# Side-chain replacements in a minibinder against an IrrE N-terminal-like domain

The target, an IrrE N-terminal-like domain-containing protein from Bacillales: MKTKKKIEQKANELLKMFNIDEVPIPLDKIAEGLKISIQEEKLEGDLSGVLIRDSDKTVIGVNSKHLPNRQRFTIAHEIGHFILHEGNPIHIDRTFRVNFRDKNSSLANSIEEIEANAFAAALLMPEKKLKQFYNKKLKEGIDFEHSDELDSIAETFQVSKQALMIRLFKLGLIDDLGI

The 73-residue starting binder: NIEEFKKELKKLLKKVGKKNGESLYVTFSDMVKVDRLAKKYGQDIFFTPAPDEKSPEVIVESLDPEILLVLIQ

Co-folded model of the target and the binder:
């Protein structure tokens, strides 16, 4: 069981470990540092990605049919499992091909997925960087009721507009956009 | 008081929530209402983007097992 603060801290520690201070967050550099191989694969329908841990290598598979920003979120999500859920139920046998069924029925597995999602958001949209960029735009007199500026920020961080809006809201940077 | 929060959350989500599979969706404006209710009771609620990036809705989630059960029922 992880708290929101602990998840946030783990994401920030990872960025510090690899001296990452740029946006968009370089997931390939993080994966390289963790000795994780990222592979694009055609996955079954509703599968976004997989994390495969072998005694001598770790692989993240990401669904090649998804849009680039969704692929980035998936990679960050699987890194979250690698960091937070060592020995978790996502462990797959040694065959490279993994068949996941959508929706694990276990409550503990659902909590682990939520933790990985929270980690992915914190990793891709670090609070300090997002606050700096958002406050700069605010000082320039940007009208955030117009979606174009949110799209520009989302493009800078290479995240979906919706993920950005949730993050800004939870960080207290926006209260109600009226959207 | 978590039991009181669960009752009020269930009442609110019956009004604004929409189930799709095992996930509970709300609009972004109703996310604000859910979060405000949670803060009133000292609880933390998480939100995850919908799989469809064009969707105006977000998924309501919780790391607390008792609250998560309310969300998935």

The site was largely helical. At the start, binder F28, M31, V32, F47 and V58 covered a hydrophobic patch formed by target M165, I166 and F169, with binder D35 and D44 pairing with target K170 nearby. Binder F46, E61 and L63 gathered around target I114, and the backbone of a binder loop hydrogen-bonded to target Q162.

All structures and binding effects here were computed, not measured. Each mutant was built on and compared with the template, meaning the best design up to that point.

## L63→R

Let's talk about L63→R: it was predicted to hurt binding badly. The leucine, in a binder loop, had touched target I114 and E115. Arginine kept both, reached target M1 and I111, and added a salt bridge to E115 and a hydrogen bond to the K2 backbone. Elsewhere, though, binder D44, I45 and F47 lost target K170. The local gains may not have paid for putting a charge beside hydrophobic residues.

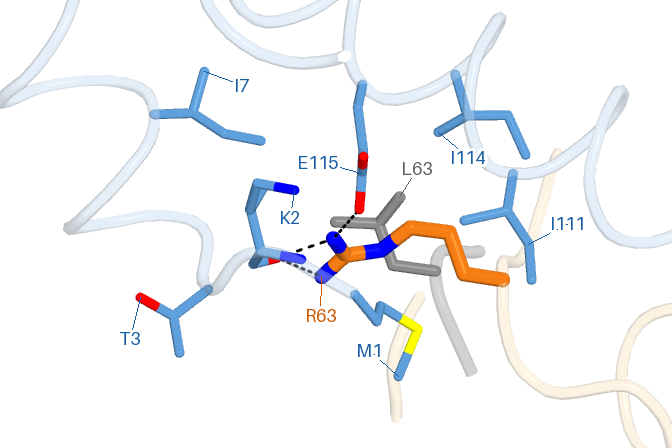
L63→R near target M1, K2, I111, I114 and E115, with the old side chain gray, the new one orange and target residues blue. In every panel, a dashed line is a polar contact in that particular model; a bond that most other predictions lack is treated as absent in the text.

## L63→Y and I72→Q

The L63→Y, I72→Q variant was predicted to bind better, and it became the template. The pose shifted, with tyrosine lying against target M1, I111 and I114, a greasy surface that plausibly suits a broad ring. Binder F46 also reached M1, and binder E53 hydrogen-bonded to target N69. Position 72, in helix 3, had no steady target contact before or after, but this pair alone could not assign the credit.

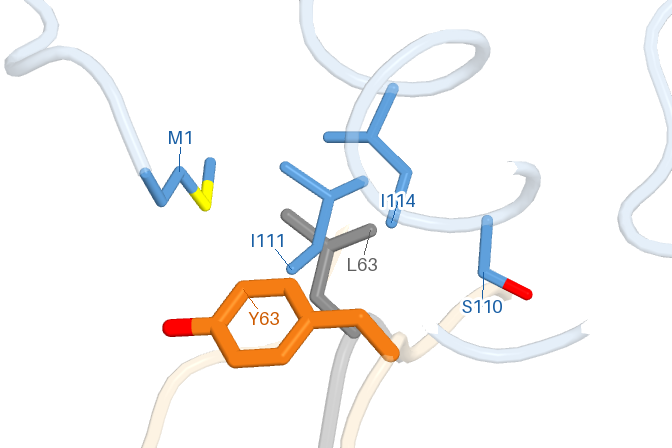
L63→Y near target M1, S110, I111 and I114, with the old binder laid onto the new pose.

## F46→Q and E61→L

Relative to the template, F46→Q with E61→L made the modelled interaction weaker. Glutamine, on binder strand 3, kept target I114 but lost the ring's contact with M1. Leucine, on strand 4, moved to I114 from the glutamate's place by target R97 and V98. Binder E53 also lost its hydrogen bond to target N69. Either replacement could have been responsible.

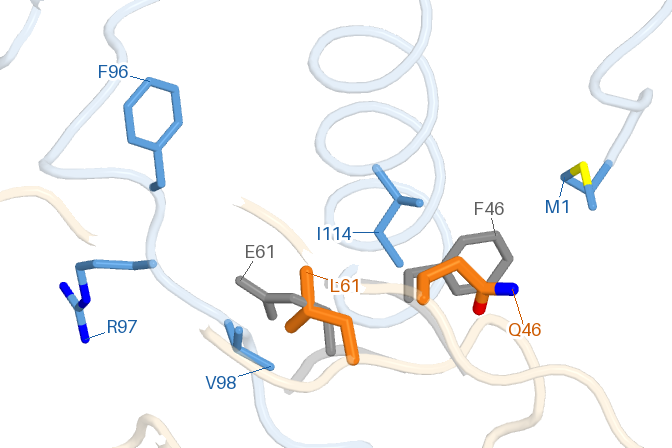
F46→Q and E61→L among target M1, R97, V98 and I114.

## F47→L

Binding-wise, the F47→L variant was severely impaired in the prediction. The phenylalanine on strand 3 had rested on target I166, and leucine touched F169 and K170 as well. Meanwhile binder F46 lost target M1, and binder D52 lost its backbone hydrogen bond to target Q162. Perhaps the ring's bulk had kept the surrounding interface seated.

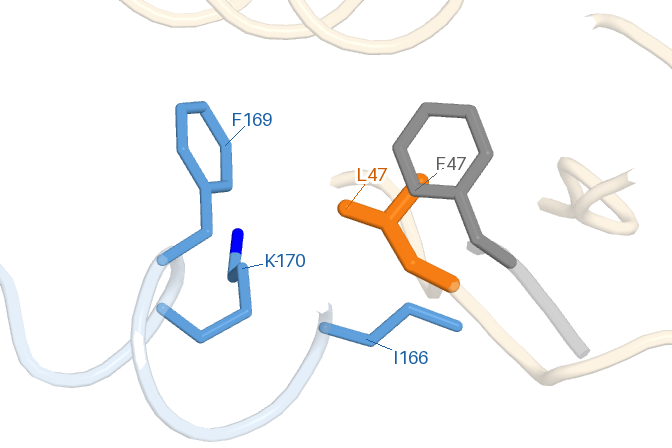
F47→L beside target I166, F169 and K170.

## T48→A

Next, T48→A: it helped predicted binding and was carried into the template. Threonine, on strand 3, had touched target F96, whereas alanine only grazed target N117 and I166. The pose shifted, and binder E61 gained a hydrogen bond to N117. Removing a branched side chain may have let the strand settle more comfortably.

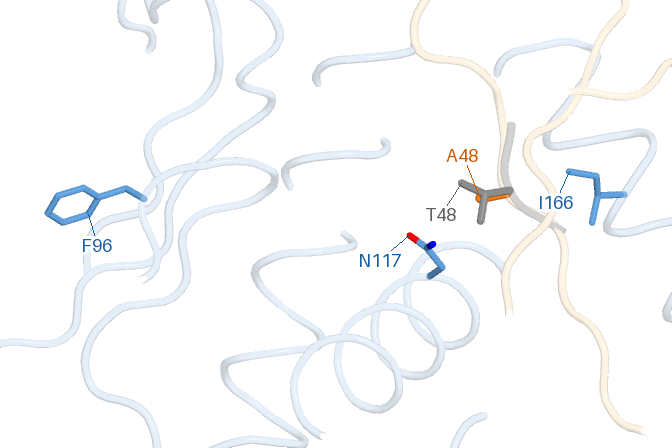
T48→A with target F96, N117 and I166.

## F46→L and E61→D

The F46→L, E61→D variant was expected to bind much worse. Both new residues touched target I114, but leucine missed target M1, and the shorter aspartate lacked the hydrogen bond to target N117. In the shifted pose, binder F47 also left target I166, and binder Y63 left target I111. Lost reach at either position was a plausible cause.

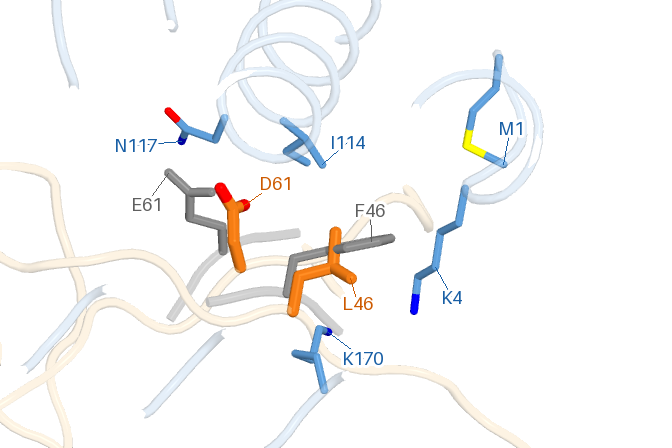
F46→L and E61→D near target M1, I114 and N117.

## E53→P and V58→R

Against the template, E53→P with V58→R made the computed interaction far weaker. The loop glutamate had touched target L67 and hydrogen-bonded to N69, while proline kept only L67. On strand 4, arginine extended valine's contact with target I166 to Q162 and M165, bringing a charge to the hydrophobic patch. Both changes looked unfavorable, and their effects could not be separated.

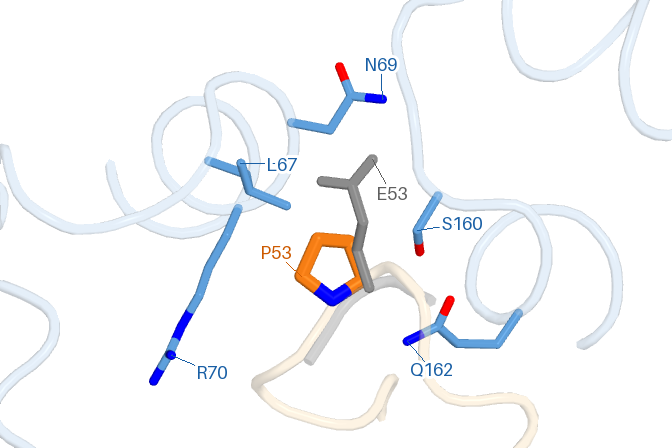
E53→P near target L67, N69 and R70.

## E53→H

For predicted binding, the E53→H variant was impaired. Histidine touched target S160 instead of L67 and N69, and the hydrogen bond to N69 disappeared. As a lone replacement, it suggested that being polar was not enough here, and that glutamate's shape or charge mattered.

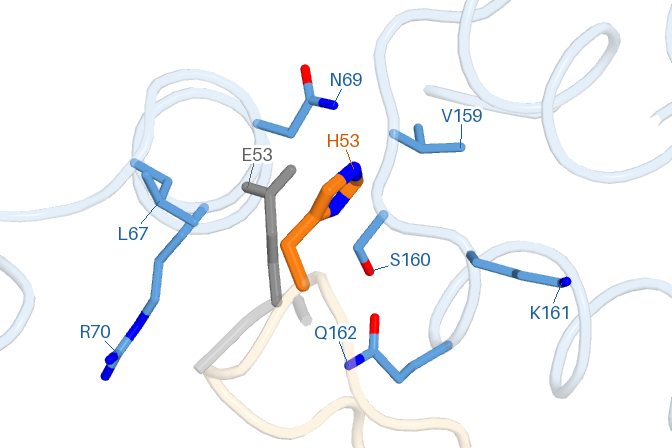
E53→H among target L67, N69, R70 and S160.

## F28→L and D30→G

Consider F28→L with D30→G, both in helix 2: the pair helped modelled binding and joined the template. Phenylalanine had spread across target M165, F169, I174 and L177, while leucine kept just M165. Position 30 had no steady target contact either way. Elsewhere, binder M31 reached target I166, binder K54 reached target L67, and binder E53 hydrogen-bonded to the target N69 backbone. The smaller side chains may have allowed a better overall fit, though neither was tested alone.

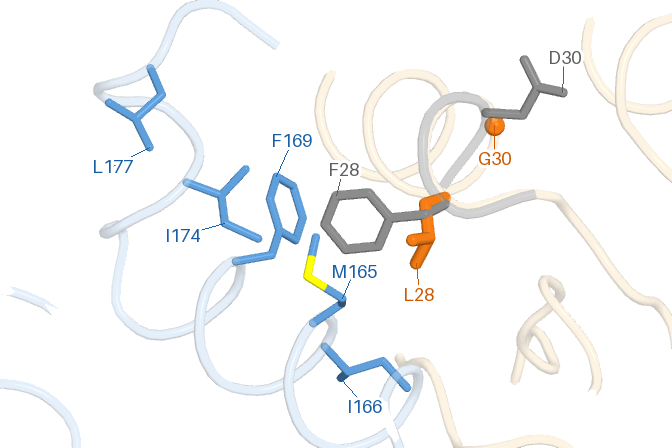
F28→L and D30→G, with target M165, I166, F169, I174 and L177.

## A50→P and Y63→L

The A50→P, Y63→L variant was predicted to bind worse. Proline, in a binder loop, sat more firmly against target Q162 than alanine had. Leucine kept target I111 and I114 but traded M1 for L107 and S110. The hydrogen bonds from binder D52 to Q162 and from binder E61 to target N117 were lost, possibly outweighing the new packing.

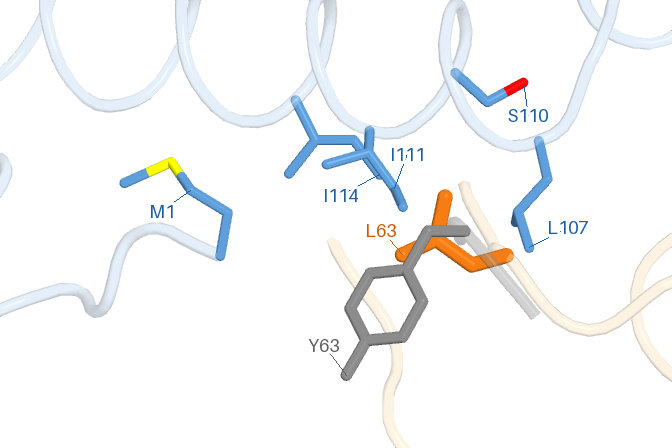
Y63→L near target M1, L107, S110, I111 and I114.

## Y63→L

Relative to the template, Y63→L alone made the predicted interaction much weaker. Leucine touched all of tyrosine's target partners, plus L107 and S110, so the local contacts did not explain the drop. However, binder E61 again lost its bond to target N117, and binder K54 left target L67. Tyrosine may have been holding the binder at an angle that supported both.

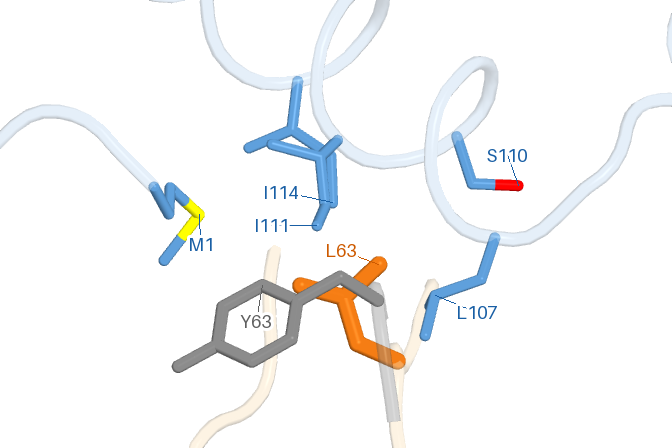
Y63→L against target M1, L107, S110, I111 and I114.

## S29→K and Y63→L

In computed binding, the S29→K, Y63→L variant was heavily impaired. Lysine reached from helix 2 to target I179, where serine had made no steady contact. Leucine kept target I114 but exchanged M1 and I111 for T3 and E115, and binder F46 lost both M1 and I114. Given the previous mutant, losing tyrosine could have been enough.

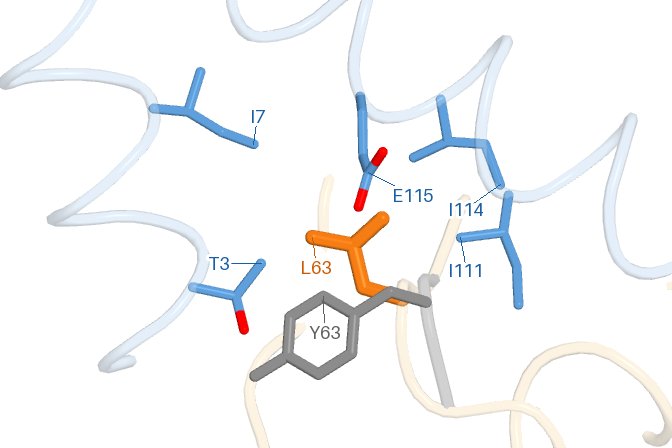
Y63→L near target T3, I111, I114 and E115, with the old binder laid onto the new pose.

## S23→Q and E53→Y

Now for S23→Q with E53→Y: together they hurt predicted binding sharply. Position 23, on strand 2, went from brushing target R97 to brushing F96. Tyrosine kept target L67 but lost glutamate's hydrogen bonds to the N69 and R70 backbone, and binder D52 lost its bond to target Q162. Position 53 seemed the likelier cause, though it was not isolated.

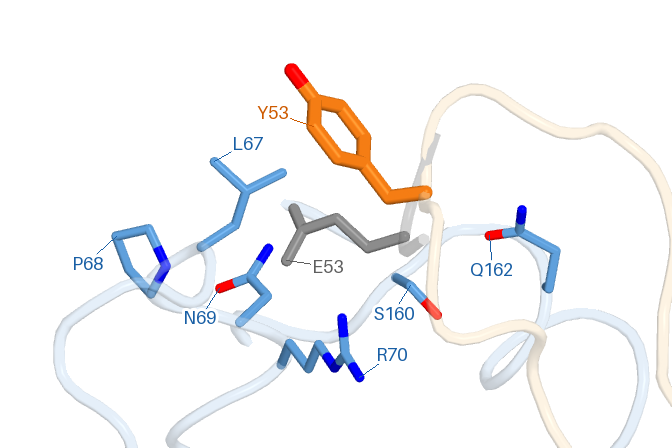
E53→Y beside target L67, N69, R70 and Q162.

## E53→L

The E53→L variant bound worse in the model. Leucine retained target L67, but its side chain could not hydrogen-bond to the N69 and R70 backbone, and binder K54 lost L67. A carboxylate is a good acceptor for backbone NH groups near the start of a helix, which may explain why every replacement tried here fell short.

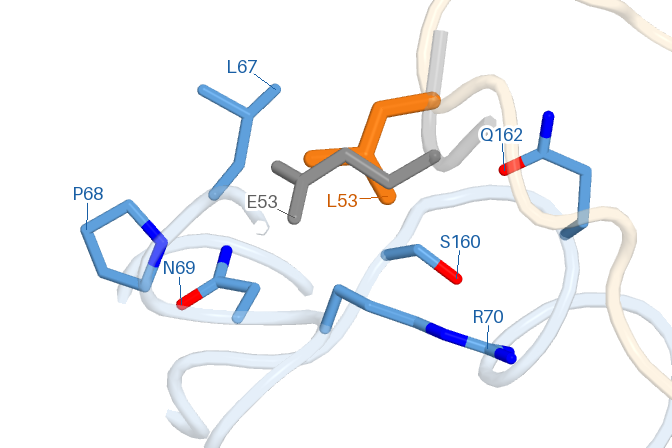
E53→L beside target L67, N69 and R70.

## F46→L and P51→E

Compared with the template, F46→L with P51→E made the expected interaction far weaker. Leucine lost target M1 and only skimmed I114. In a shifted pose, the new loop glutamate formed a salt bridge and a backbone hydrogen bond with target R70, which proline had hardly reached, but it also approached the like charge of target D46. Binder M31 and F47 both left target I166. Repulsion, a looser loop or the missing ring could each have contributed.

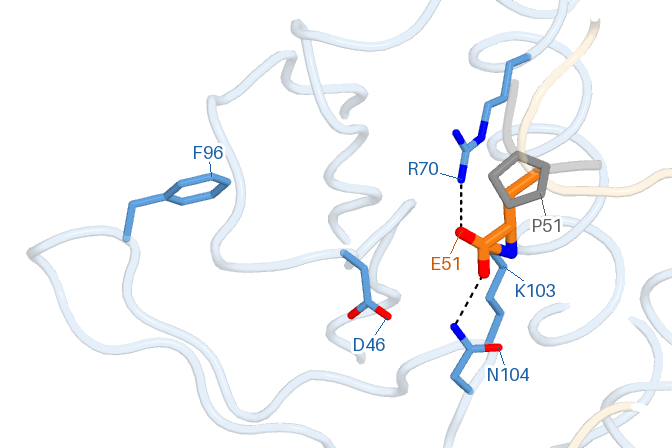
P51→E near target D46 and R70.

## S29→K and F46→L

Binding-wise, the S29→K, F46→L variant was predicted to be greatly impaired. Lysine again reached target I179, while leucine again lost target M1 and most of its hold on I114. Binder M31 also left target I166, and binder E53 lost its bond to the target N69 backbone. Every mutant lacking F46 lost the M1 contact and fared worse, which pointed to the ring, although each carried a second replacement.

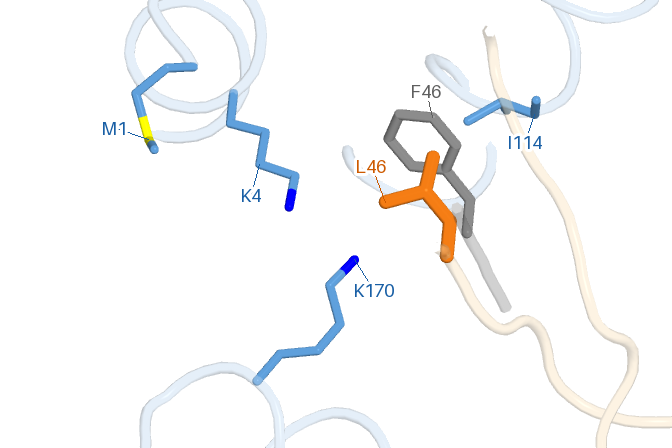
F46→L near target M1, K4 and I114.

## What this target wants from a binder

The best design carried F28→L, D30→G, T48→A, L63→Y and I72→Q, and was predicted to bind far better than the start, with a confidently modelled interface.

Its sequence: NIEEFKKELKKLLKKVGKKNGESLYVTLSGMVKVDRLAKKYGQDIFFAPAPDEKSPEVIVESYDPEILLVLQQ

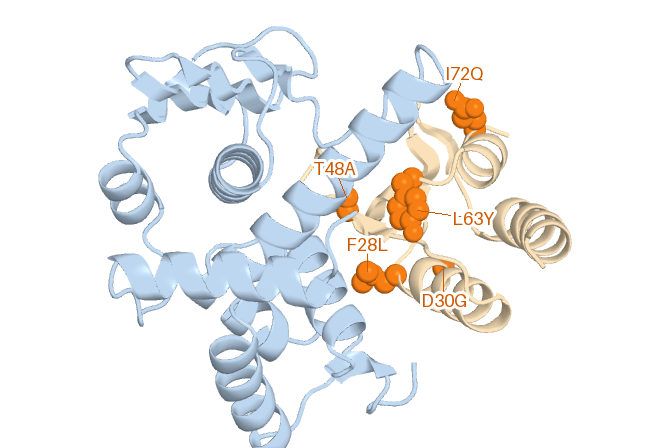
The final complex, with the target pale blue, the binder pale orange and side chains that differ from the start as orange spheres.

The predictions favored hydrophobic cover on two target patches. Binder L28, M31, V32, F47 and V58 covered target M165, I166 and F169, while binder F46 and Y63 covered target M1, I111 and I114. Single replacements supported aromatic rings at binder positions 47 and 63, and paired ones suggested the same at 46. Position 48 did better with a small side chain.

Around those patches, the predictions favored glutamate at binder 53 for the target N69 and R70 backbone and, less certainly, at binder 61 for target N117. The final model also paired binder D35 with target K170, bonded the backbone of binder D52 and S55 to target Q162, and placed binder L68 and Q72 against target F100.

The predictions argued against trading those rings for leucine, replacing binder E53, or putting arginine beside the hydrophobic patches. A new salt bridge or extra local contact was no guarantee of a gain, since it often came with losses elsewhere in the interface.